Side-chain edits in a minibinder against a bacterial ArsR-type protein

The target was a bacterial HTH arsR-type domain-containing protein.

Target sequence: MAVKLKALADPVRLRLFSAIASHAGGEACVCDVSAGLEVSQPTVSHHLKVLRDAGLLTSERRASWVYYAVVPDALASLSVLLGAVADTVGLPA

Starting binder sequence: SKEALIKYFEEKFKKRLEEMGDEDDYEFVEEWSEAMAEALVEAKEKGNEKALKILMEIAVAFFYYLMGLEEAVKAYKFVKENL

Folding the sequences together gives this model.
Amino acid sequence: MAVKLKALADPVRLRLFSAIASHAGGEACVCDVSAGLEVSQPTVSHHLKVLRDAGLLTSERRASWVYYAVVPDALASLSVLLGAVADTVGLPA
Amino acid sequence: SKEALIKYFEEKFKKRLEEMGDEDDYEFVEEWSEAMAEALVEAKEKGNEKALKILMEIAVAFFYYLMGLEEAVKAYKFVKENL
Repeated sequence: MAVKLKALADPVRLRLFSAIASHAGGEACVCDVSAGLEVSQPTVSHHLKVLRDAGLLTSERRASWVYYAVVPDALASLSVLLGAVADTVGLPA
Repeated sequence: SKEALIKYFEEKFKKRLEEMGDEDDYEFVEEWSEAMAEALVEAKEKGNEKALKILMEIAVAFFYYLMGLEEAVKAYKFVKENL
């Protein structure tokens, strides 16, 4: 948990993770997620590696591009936490 | 509204940083708070319930790990009411 939260404690990394999680099919290439962030693609690639190394993203090279996707089980502990919080409030998650 | 979420996140996280003696990170917290609020609102507006759930998990986790369960519960309620 702590390693993953530290990786998401950066505004750029949070925005990149959100963009990937929201992208159609649950995966995106560097070009798809760098748009509108005003950061260079090498900088984006570095941040994506940080998220991958924390266990939040997988990567796959497809021809000349690397695609990133959210690891399905990476957020399991966060899902448990959200469910507990939602139950306490009495609102659906 | 997005603006209400940004202010809530900023106030809570800045107060927590102040308690920890890390006031030098206020600009970072402001940028992070804006990023989190924008992501939540966008996911809600697009009807992307999967992404919205993920983003709620992240927001609640940060409140929980920095401030504890009581603040995480309050944050969850505030976000649901203002999203």

All structures and outcomes described here were predicted by computation, and none was measured experimentally.

The first variant, Y65F, left predicted affinity about the same as that of the starting design. In the binder's third helix, Tyr65 had rested against target Met1 and Leu5, whereas phenylalanine kept only Leu5. The tyrosine hydroxyl apparently contributed little. The starting design remained the parent, meaning the best design so far and the basis for the next variant.

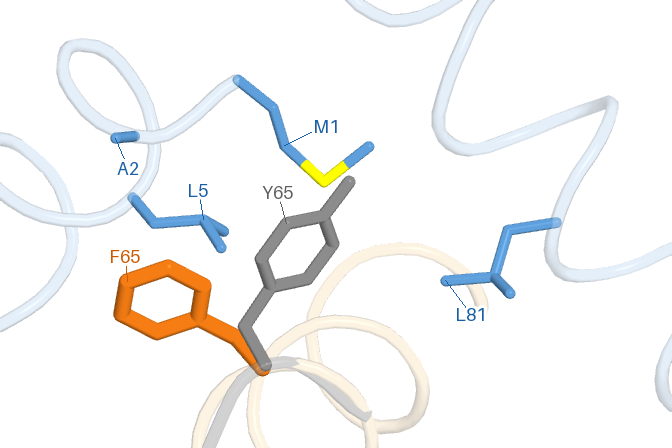
Y65F is shown with the old side chain in gray, the new one in orange, and target Met1, Ala2, Leu5 and Leu81 in blue. Here and below, any dashes link polar atoms that lie close in one sampled model; a bond that most other predictions lack is treated as absent in the text.

With F62L, predicted affinity fell. The ring of binder Phe62, also in the third helix, had lain against target Leu5, Leu8 and Ala9, but leucine only grazed Leu5. Although still hydrophobic, it was probably too short to cover this patch.

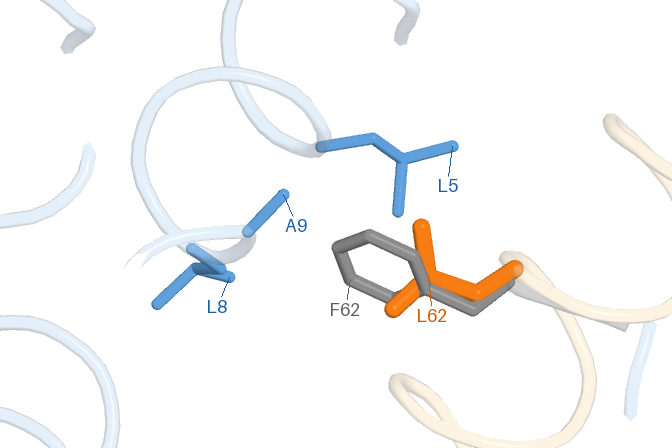
F62L is shown beside target Leu5, Leu8 and Ala9.

W32L, in the second helix, was predicted to destabilize the complex. Binder Trp32 had hydrogen-bonded to the backbone of target Leu8 while contacting Ala9, Asp10, Pro11 and Leu14. Leucine retained only Ala9. It has neither the broad ring nor the NH donor of tryptophan, and either loss could have mattered.

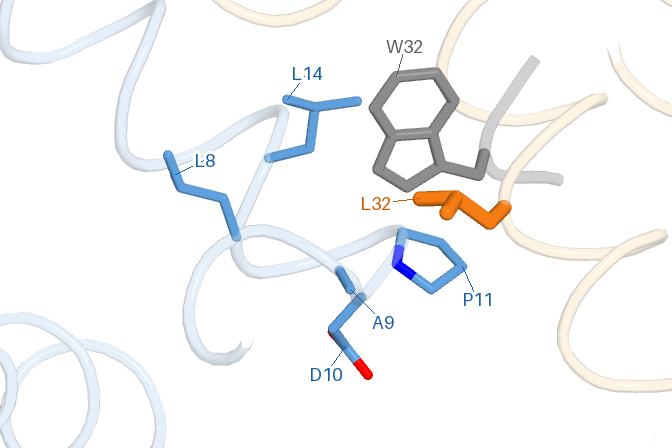
W32L appears with target Leu8, Ala9, Asp10, Pro11 and Leu14.

Predicted affinity decreased with A39H. Binder Ala39 had scarcely reached target Ser18, while histidine met both Ser18 and Arg15. However, binder Ala35, a helical turn away, lost its contact with that arginine, suggesting that the larger side chain disturbed an existing fit.

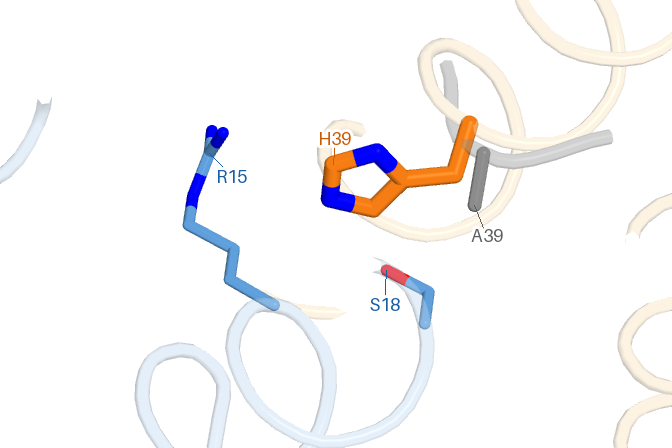
A39H is drawn with target Arg15 and Ser18.

A72W, in the fourth helix, lowered predicted affinity. Binder Ala72 had only brushed target Val85, and tryptophan lay against both Leu82 and Val85. Elsewhere, the binder gained a contact with target Leu75 but lost contacts at Leu78 and Leu81 and a hydrogen bond to the Ser22 backbone. Accommodating the bulky ring may have shifted the wider interface.

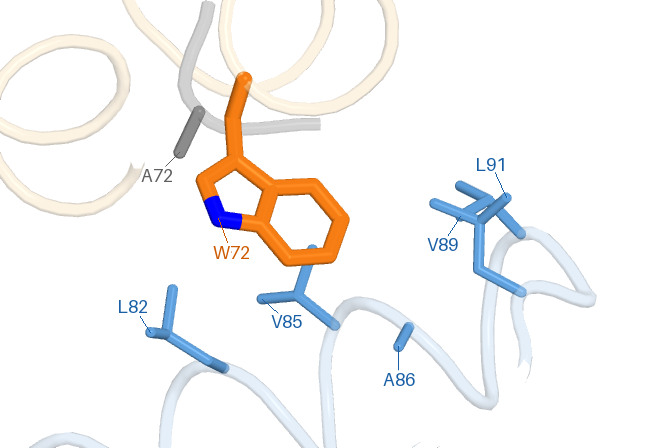
A72W is shown among target Leu82, Val85, Ala86, Val89 and Leu91.

The variant E38G+F62Y was predicted to destabilize the complex. Glycine removed the salt bridge between binder Glu38 and target Arg15, and it also tends to weaken helices. Binder Tyr62 stayed against target Leu5 and Leu8 and formed hydrogen bonds to the backbone of Leu5 and Ala9. Neither edit was tested alone, so their effects could not be separated.

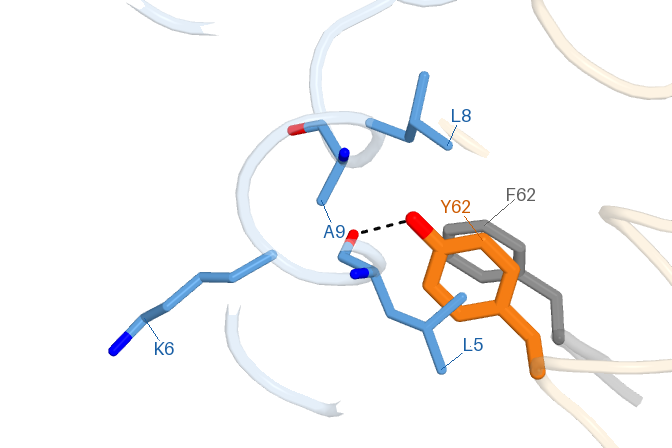
The F62Y edit appears beside target Leu5, Lys6, Leu8 and Ala9.

With V73A, predicted affinity rose. Alanine preserved the contact that binder Val73 had made with target Thr88. Binder Lys77 gained target Leu91, while binder Val60 lost target Leu81. This exchange did not clearly explain the result, although alanine's greater preference for helices may have helped. The variant became the parent.

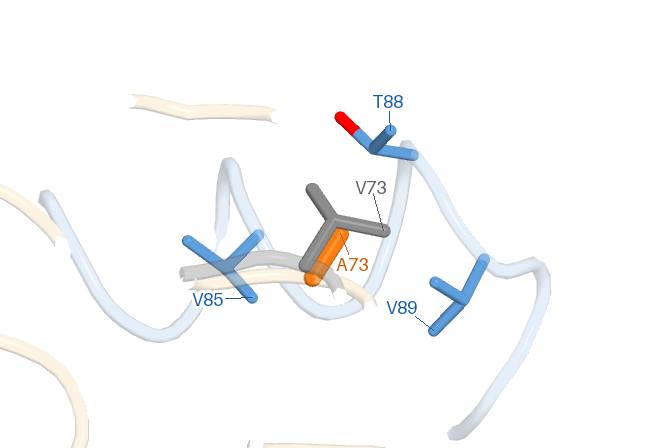
V73A is drawn with target Val85, Thr88 and Val89.

Repeated on this parent, Y65F left predicted affinity essentially unchanged. This time phenylalanine kept the tyrosine's contacts with both target Met1 and Leu5, again suggesting that the hydroxyl was dispensable. The edit was not retained.

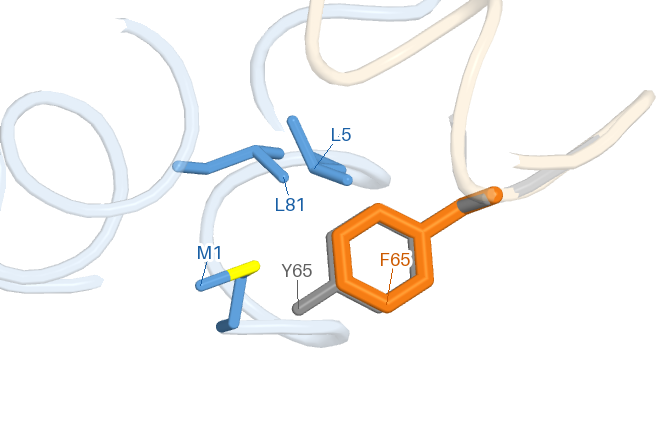
Y65F is shown near target Met1, Leu5 and Leu81.

Y64D decreased predicted affinity. Both the binder's original Tyr64 and the aspartate touched target Leu81, but a small, charged carboxylate is a poor partner for leucine. The persistence of a contact probably concealed a loss of chemical compatibility.

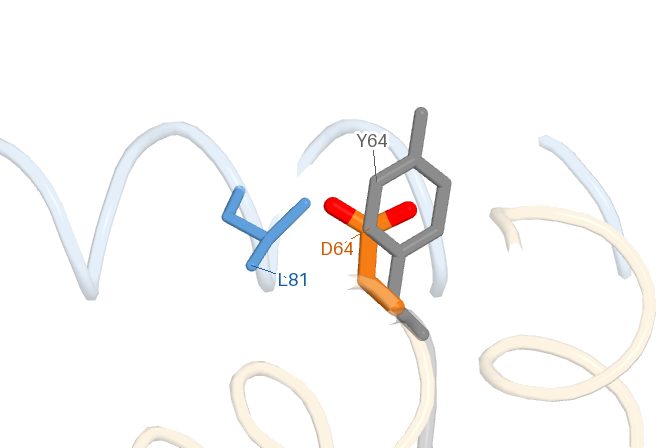
Y64D appears next to target Leu81.

Predicted affinity fell sharply with V60K. Binder Val60 had nestled against target Leu82 and Val85, and lysine kept only Leu82. Nearby, binder Met56 lost target Leu82, and binder Glu57 lost its packing against target Leu78 and Ser79. A long, charged side chain on this nonpolar surface probably unsettled its neighbors as well.

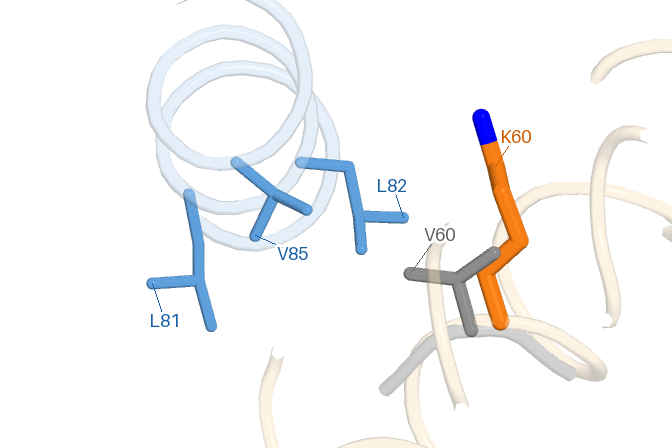
V60K is drawn with target Leu81, Leu82 and Val85.

F62L, now made on the parent carrying Ala73, was predicted to destabilize the complex greatly. Leucine again gave up target Leu8 and Ala9 and hardly reached Leu5. Farther away, binder Lys50 replaced Asn48 and Ala51 in contacting target Ser22. The repeated loss supported the idea that binder position 62 needed more reach than leucine offered.

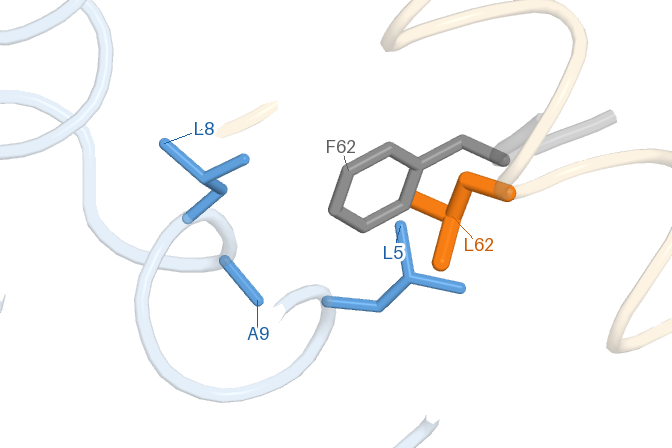
F62L is seen with target Leu5, Leu8 and Ala9.

I58K caused a large decrease in predicted affinity. Binder Ile58 had sat against the hydrophobic target residues Leu8 and Phe17. The variant could not be placed reliably on the target, so its contacts were unknown, but the cost of burying a charge was a plausible cause.

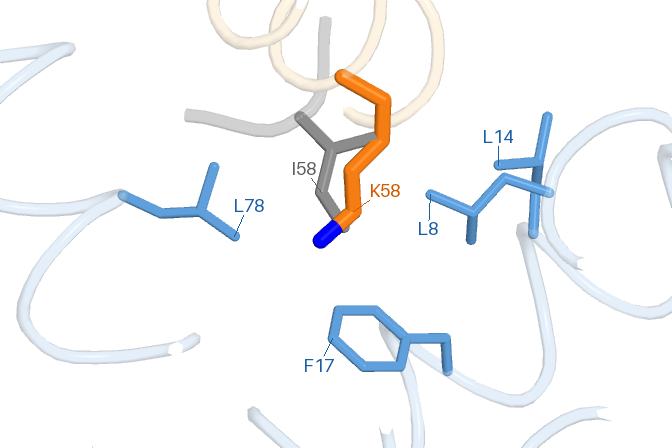
I58K is shown with target Leu8, Leu14, Phe17 and Leu78.

K80R increased predicted affinity. In the parent, binder Lys80 made only marginal contact with target Pro92, in the C-terminal loop. Arginine lay against that proline and hydrogen-bonded to its backbone, perhaps because its longer side chain and flat guanidinium group reached the loop more readily. Although binder Tyr76 lost target Val89, the edit was carried forward with V73A.

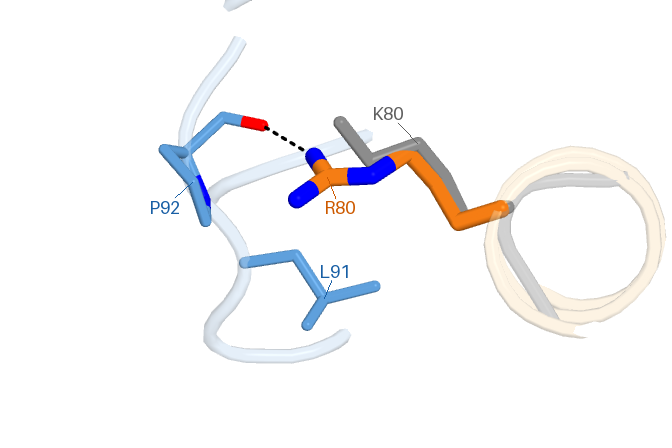
K80R appears beside target Leu91 and Pro92.

F28R+F62M was predicted to stabilize the complex. Binder Phe28 had touched target Ala9, Asp10 and Pro11, and arginine kept only Pro11, while binder Trp32 picked up target Asp10. Binder Met62 lost target Leu8 but, unlike leucine, held Leu5 and Ala9, possibly through its longer, flexible chain. The contacts did not explain the gain, and neither edit could be credited alone. Both entered the parent.

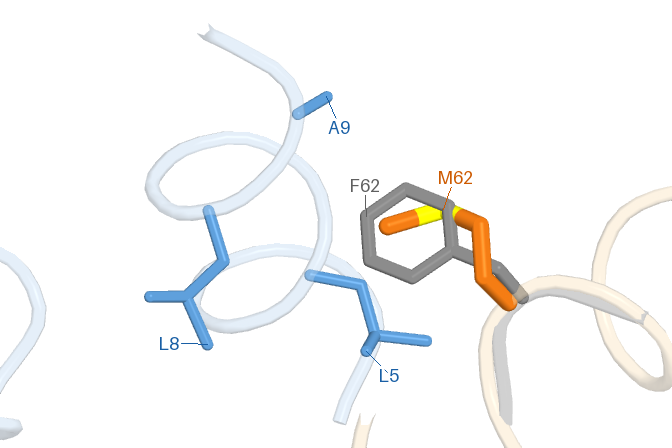
The F62M edit is drawn with target Leu5, Leu8 and Ala9.

With A61W, predicted affinity fell steeply. Binder Ala61 had fitted against target Leu5 and Leu78. Tryptophan kept both and added target Met1 and a hydrogen bond to the Ala76 backbone. Contacts shifted elsewhere too: gains included a salt bridge from binder Arg28 to target Asp10, but binder Ile54 and Met56 lost target Leu75 and Leu82, respectively. The ring may have acted as a wedge in a space suited to a methyl group.

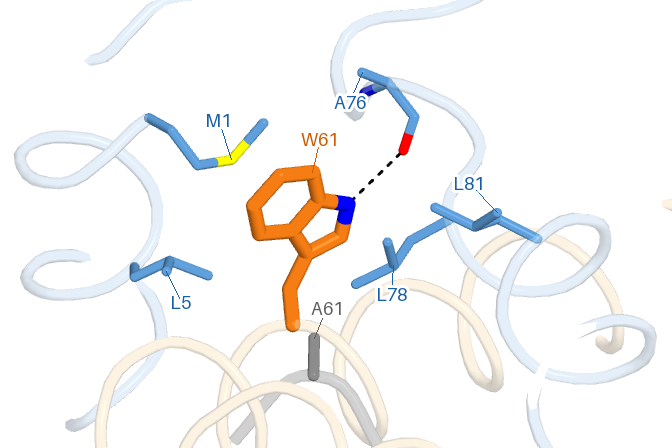
A61W is shown among target Met1, Leu5, Ala76, Leu78 and Leu81.

A35T+L69F made no appreciable difference to predicted affinity. Binder Thr35 kept target Arg15 and added Leu14, while binder Phe69 kept target Val85 and added Leu81, Ala84 and Thr88. Losses elsewhere, including binder Met56 against target Leu82, may have offset this extra packing, or the edits may have opposed each other. The parent was kept.

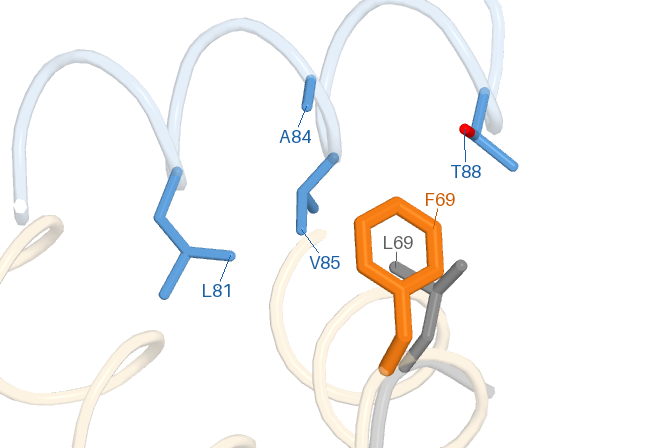
The L69F edit appears with target Leu81, Ala84, Val85 and Thr88.

The best design overall was therefore F28R+F62M+V73A+K80R. Its predicted affinity was far higher than that of the starting design, and its interface was modelled with confidence.

Final binder sequence: SKEALIKYFEEKFKKRLEEMGDEDDYERVEEWSEAMAEALVEAKEKGNEKALKILMEIAVAMFYYLMGLEEAAKAYKFVRENL

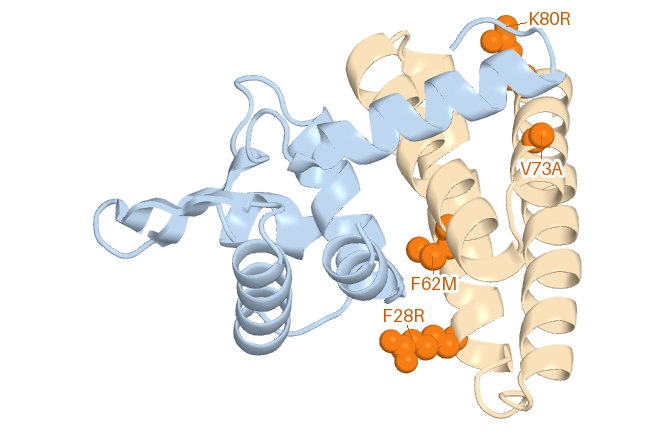
The whole final complex is shown with the target in pale blue, the binder in pale orange, and the side chains that differ from the start as orange spheres.

Against this target, the predictions favored a closely fitted, largely hydrophobic face on the binder's third helix. Binder Ile58 met target Leu8 and Phe17, binder Val60 met target Leu82 and Val85, and the small binder Ala61 sat against target Leu5 and Leu78. Binder position 62 suited a nonpolar side chain long enough to span target Leu5 and Ala9: phenylalanine, or methionine when accompanied by binder Arg28. Tyrosine was preferred to aspartate at binder position 64, and either tyrosine or phenylalanine served at 65.

On the flanking helices, the predictions favored side chains that combined packing with hydrogen bonds to the target backbone, namely binder Trp32 at target Leu8 and binder Arg80 at target Pro92, along with a small alanine at binder position 73. The broad contacts of binder Tyr76 and the salt bridge from binder Glu38 to target Arg15 also persisted, though neither was tested in isolation. The changes to avoid, according to the predictions, were charges at binder positions 58, 60 and 64, leucine at 32 or 62, and bulky rings in place of the alanines at 39, 61 and 72, even when those rings touched more of the target.